User: What surface does this 72-residue minibinder cover on its target, an acyl-CoA thioesterase from Alphaproteobacteria?

Target: MTQVPFIHSRHIKWGDTDAALIAYTVRFFDYCMEAIEDWFREVCETDWYVLNMDRKTGTPFVNVNMDFFAPLTPRHRLNTHVLIEKLGTASLSFCLKGMRSDDVQAFEARFTCCFVNNQKMTPLSIPDDIRQKIEGYIQSGGGV

Starting binder: SDEDDAFSSLFSPSDLKALKKLLQGFGPDSVVATLEVIDDDDDGPKKYRLNITFEYPDDDGDSSSLEKAAKD

Advisor: It covers an exposed strand edge, target V62 to F68, and the largely hydrophobic patches around it. The binder's second strand pairs with that edge through backbone hydrogen bonds. Its first helix lies over target F68 to P71, its second meets target F29, and its third rests against target V116, M121 and P123. All structures and binding effects here are computed rather than measured.

User: What does L19F do in the second helix?

Advisor: Predicted affinity increases, making this the best design so far. The leucine only grazes target T25 and V26, and the phenylalanine finds no steady partner, so its own contacts don't explain the gain. The pose shifts, bringing binder K21 and L22 against target M33 while binder F7 leaves target F68, F69 and A70.

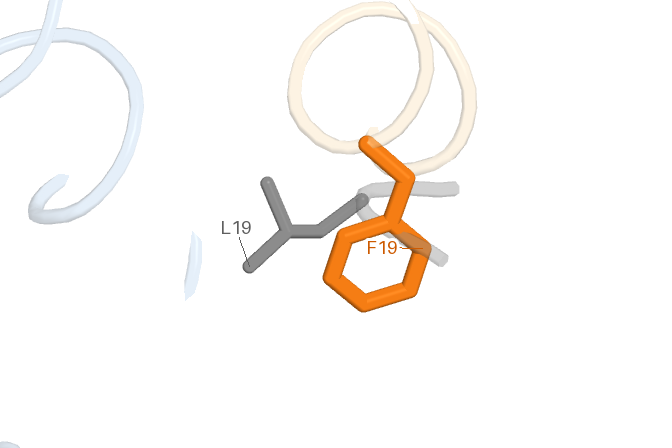
L19F with the old binder laid onto the new pose, old side chain gray and new orange; target residues, otherwise blue, are too distant to be drawn. The close-ups each come from a single predicted structure, whose polar contacts are dashed; some don't hold up in repeat predictions, and the text doesn't count them.

User: Keeping that edit, what about F11V+L22Q?

Advisor: Predicted binding is reduced. In the first helix, the smaller V11 loses target V26. In the second, polar Q22 gives up target M33, F61, V64 and F111, including a backbone hydrogen bond to F61. The pose moves too, and neither edit can be blamed alone.

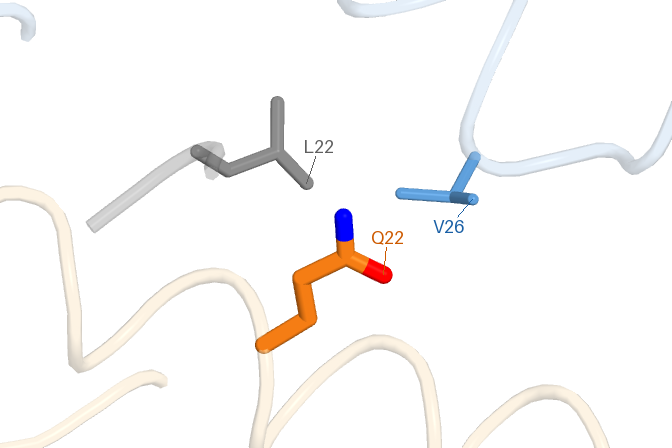
L22Q with target V26, the old binder laid onto the new pose.

User: How does D15V+Y56A fare?

Advisor: It scores far below the best design so far. Binder Y56, in a loop, lies against target P60, V62 and M121 and hydrogen-bonds to the backbone of target F61. Alanine keeps none of this, a plausible cause, although position 15 also loses target V26 and the pose shifts.

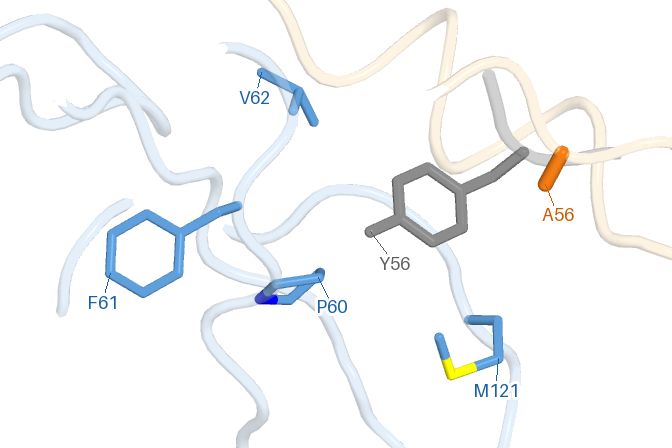
Y56A with target P60, F61, V62 and M121.

User: And A18Q+L66F?

Advisor: Predicted binding is essentially unchanged, so neither edit is kept. In the third helix, F66 retains the leucine's contacts with target V62, V116, M121 and P123, though not C114, in a shifted pose. This patch seems to tolerate a larger hydrophobic side chain. Binder position 18 contributes little contact either way.

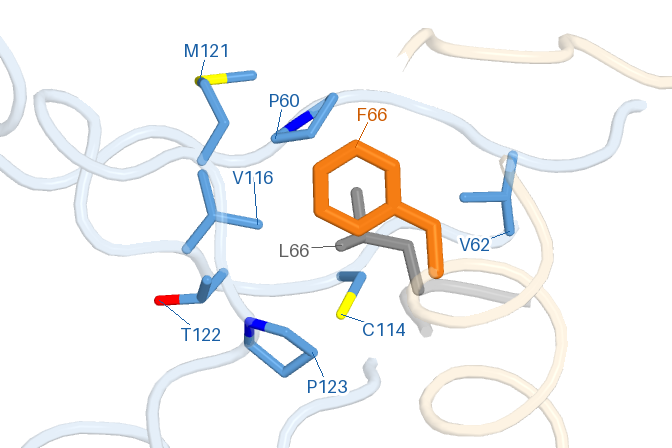
L66F with target P60, V62, C114, V116, M121, T122 and P123.

User: What happens with F11L?

Advisor: This mutant scores about level with the best design so far, which stays. The ring's contact with target V26 disappears and leucine finds no replacement, suggesting that this contact matters little in the current pose.

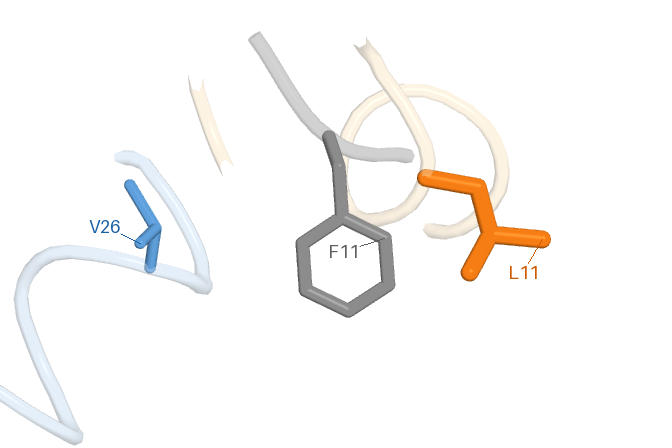
F11L with target V26.

User: What about A18G+Y48T?

Advisor: The pair is predicted to weaken binding. On the second strand, T48 still touches target F68 and keeps the backbone hydrogen bond to it, while binder position 18 stays peripheral. Elsewhere, binder I38 loses target D67 and binder S65 loses target P123. Glycine may destabilize the second helix, but contacts at the edited sites offer no clear explanation.

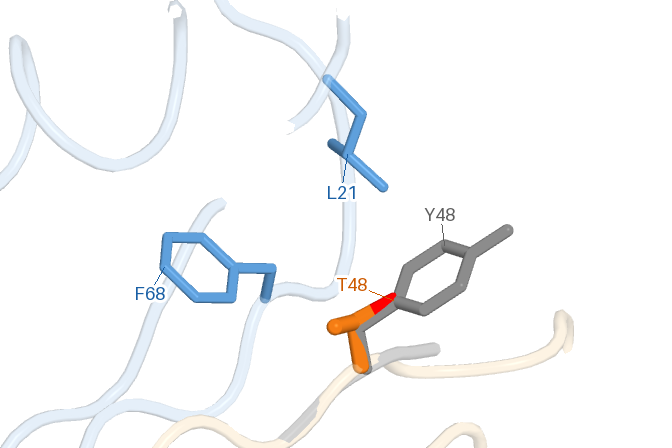
Y48T with target L21 and F68.

User: What does K21Q do?

Advisor: Predicted affinity hardly moves, and K21 stays. This second-helix lysine leans on target M33, whereas glutamine only skims target D30 and M33. The lysine's contact therefore appears dispensable.

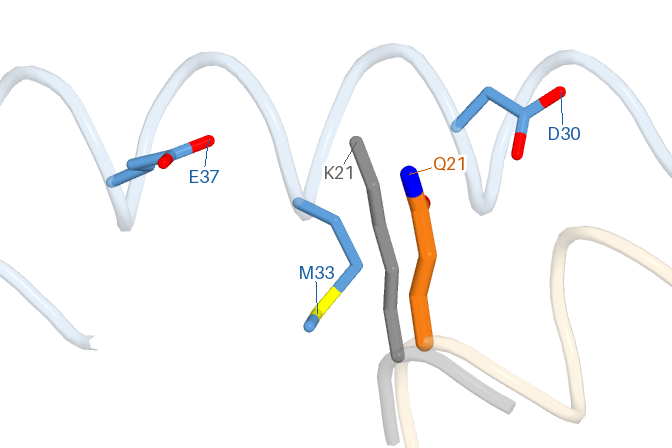
K21Q with target D30, M33 and E37.

User: And R49K+K71W?

Advisor: Predicted affinity decreases. On the second strand, K49 preserves the salt bridge to target D67. In the third helix, W71 keeps a backbone hydrogen bond to target K86 and adds contact with target N63 and T112. However, binder I38 loses target D67 and binder L66 loses target C114. These mixed changes don't identify a cause.

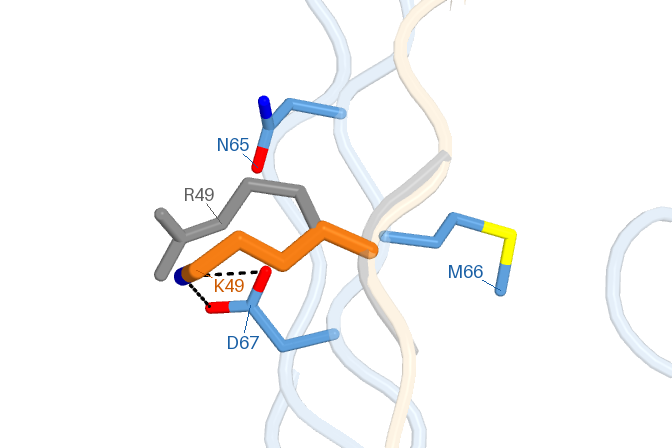
R49K with target N65, M66 and D67.

User: How does L22A compare?

Advisor: It scores about the same and is not carried forward. Alanine loses the leucine's contacts with target M33, F61, V64 and F111, but the pose shifts and binder F7 returns to target F68, F69 and A70, perhaps compensating. Losing the leucine's contacts is thus unlikely to explain F11V+L22Q by itself.

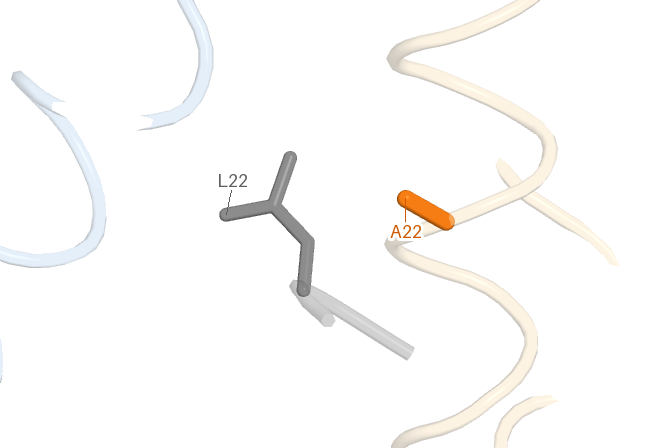
L22A, the old binder laid onto the new pose, with no target residue near enough to draw.

User: What about I38Y+L66R?

Advisor: This mutant scores below the best design so far. R66 hydrogen-bonds to the backbone of target M121 but loses target V62, and its charge may be poorly suited to a patch that accepts leucine or phenylalanine. On the first strand, Y38 loses the isoleucine's contact with target D67, so either edit could contribute.

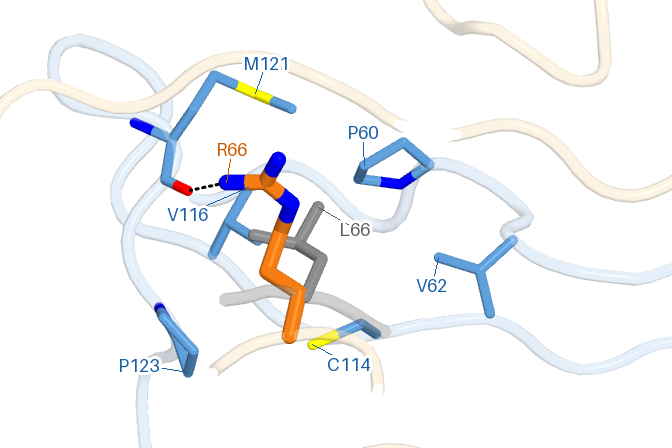
L66R with target P60, V62, C114, V116, M121 and P123.

User: What comes of L10V+A69E?

Advisor: Predicted binding is about unchanged, and both edits are left behind. In the third helix, E69 keeps the alanine's contact with target P123 and also reaches A90 and C114, none of which offers a complementary charge. In the first helix, V10 loses only a glancing touch on target V26. More contact need not mean a better design.

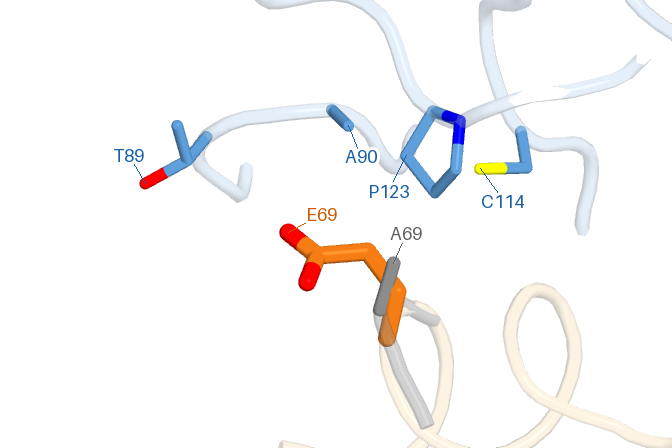
A69E with target T89, A90, C114 and P123.

User: And R49I?

Advisor: It is predicted to weaken binding. Isoleucine is short and uncharged, so the salt bridge with target D67 disappears, and binder I38 loses that aspartate too. This single edit suggests that the charge pair is useful, though R49K+K71W shows that keeping it is no guarantee.

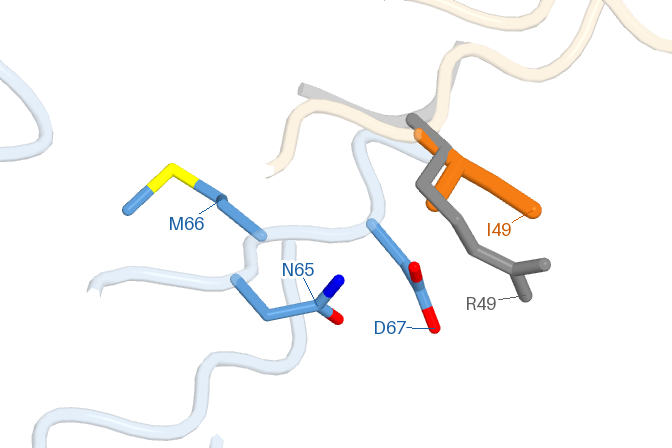
R49I with target N65, M66 and D67.

User: Along the same strand, what does T53L+F54M do?

Advisor: Predicted affinity stays roughly level, so neither edit is adopted. L53 trades a hydrogen bond to target N63 for simple packing. Flexible, hydrophobic M54 keeps the ring's contact with target V62 and adds F61. The backbone hydrogen bond to target V62 survives, which may explain the tolerance.

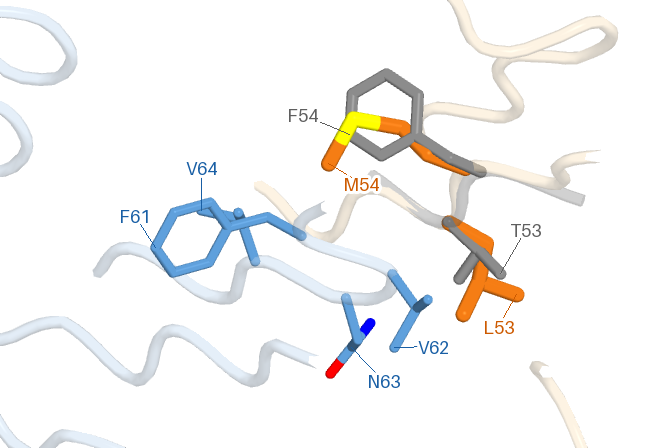
T53L+F54M with target F61, V62, N63 and V64.

User: How about D15N+Y56W?

Advisor: Predicted binding is improved, and this becomes the best design so far. Like tyrosine, W56 offers an aromatic face to target P60 and M121 and a hydrogen bond to the backbone of target F61, though it loses V62. N15, in the second helix, lets go of target V26. Elsewhere, binder F7 regains target F68 and F69 as binder K21 and L22 leave target M33. The gain may lie in that rearrangement, and neither edit can take sole credit.

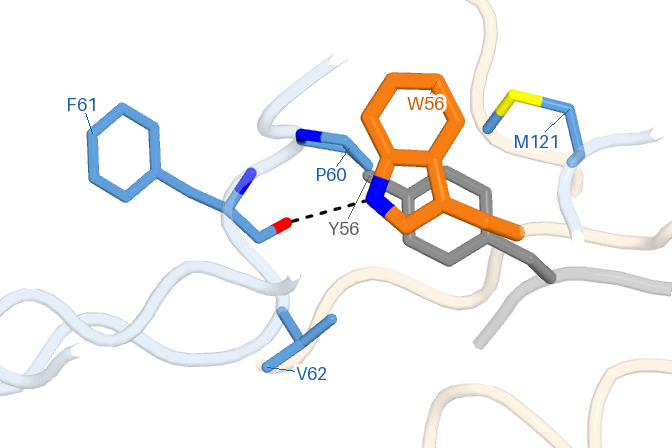
Y56W with target P60, F61, V62 and M121.

User: From there, what does F11Y+F19D do?

Advisor: Predicted affinity decreases sharply. In the best design so far, binder F11 touches target F68, and binder F19 now nestles against target T25, V26 and F29. Neither replacement holds a steady contact, the pose shifts, and binder F7 loses target F68 and F69. Adding a hydroxyl and a charge probably disrupts this hydrophobic face, though their effects cannot be separated.

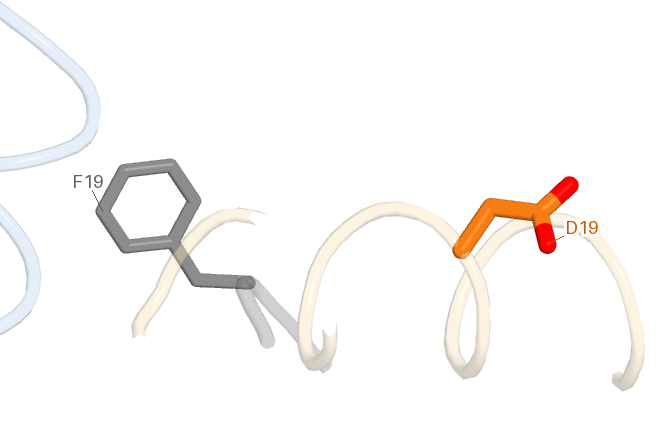
F19D, the old binder laid onto the new pose, with no target residue near enough to draw.

User: And L50I+P57E?

Advisor: The pair is predicted to strengthen binding and is carried forward. I50 keeps the backbone hydrogen bond to target M66 and the contact with target F68, while loop position 57 still only brushes target M121. Binder I52 gains contact with target V64, and binder Y48 stops leaning on target F68. Beta-branched isoleucine may favor the strand, or removing proline may relax the loop; the contacts don't settle it.

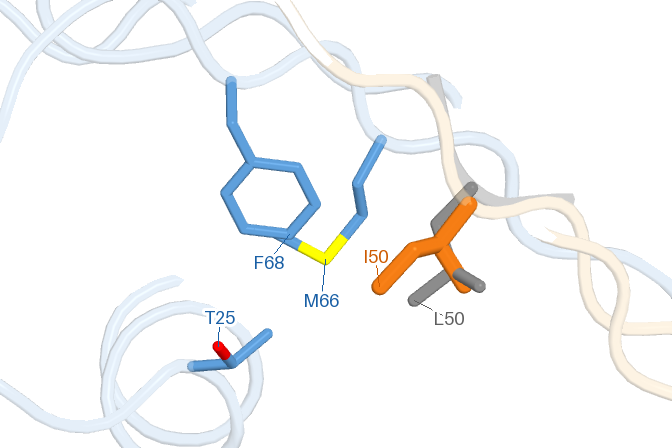
L50I with target T25, M66 and F68.

User: What happens with L10F+F54Y?

Advisor: It scores far below the best design so far. F10 keeps target I22 and reaches D18, but loses a backbone hydrogen bond to target T25, while binder F19 comes away from target T25 and F29. Y54 retains its contacts with target F61, V62 and V64. Burying a hydroxyl there could be costly, or the bulkier F10 could displace the neighboring helix.

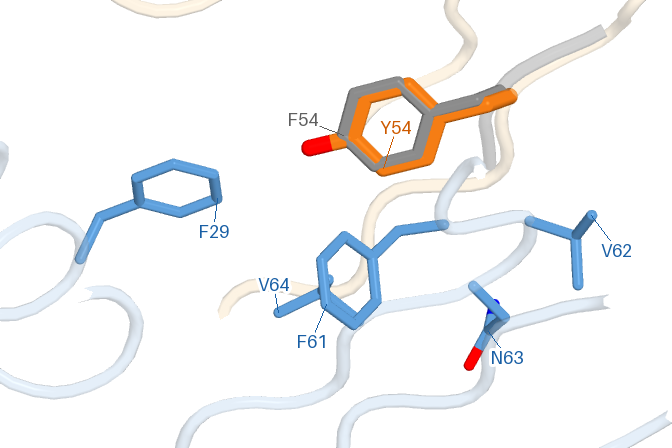
F54Y with target F29, F61, V62, N63 and V64.

User: What about E3K+F7T in the first helix?

Advisor: Predicted binding is greatly reduced. Binder F7 spreads across target F68, F69, A70 and P71, and the small, polar threonine holds none of them. Binder position 3 has no steady contact before or after, so losing the ring is the likelier cause, although the charge reversal is not tested separately.

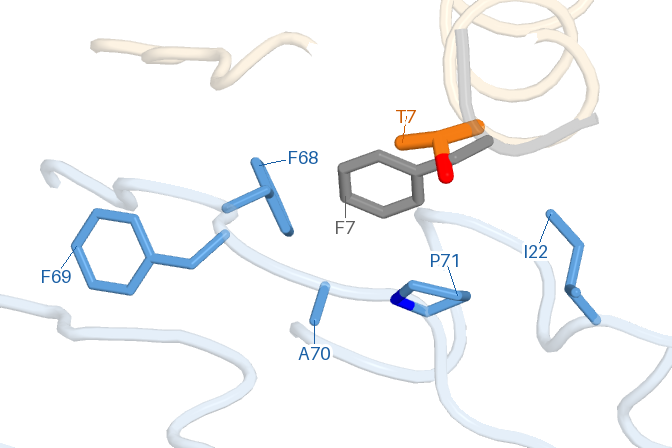
F7T with target I22, F68, F69, A70 and P71.

User: Which design is best overall?

Advisor: The one carrying D15N+L19F+L50I+Y56W+P57E. It scores far above the start, and its interface is predicted with confidence.

Final binder: SDEDDAFSSLFSPSNLKAFKKLLQGFGPDSVVATLEVIDDDDDGPKKYRINITFEWEDDDGDSSSLEKAAKD

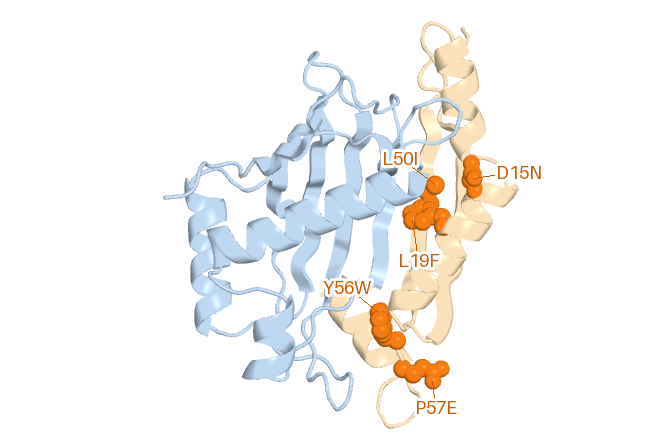
The final complex, target pale blue and binder pale orange, with side chains that differ from the start as orange spheres.

User: What does this target want from a binder?

Advisor: The predictions favor a strand, binder positions 48 to 54, paired with target V62 to F68. Its hydrophobic I50, I52 and F54 cover target F68, V64, V62 and F61, with methionine tolerated at 54, while binder R49 supplies a positive charge for target D67.

Around that strand, they favor aromatic side chains: binder F7 over target F68 to P71, binder F19 by target V26 and F29, and binder W56 against target P60 and M121, with a hydrogen bond to the target backbone. The contacts of F7 and F19 vary with the pose. Binder position 66 suits leucine or phenylalanine against target V116, M121 and P123.

The predictions disfavor replacing binder R49 with isoleucine. They also disfavor mutants that shrink the rings at binder 7 or 56, put a charge at 19 or 66, or combine more bulk at 10 with a hydroxyl at 54, although each of those lessons rests on paired edits.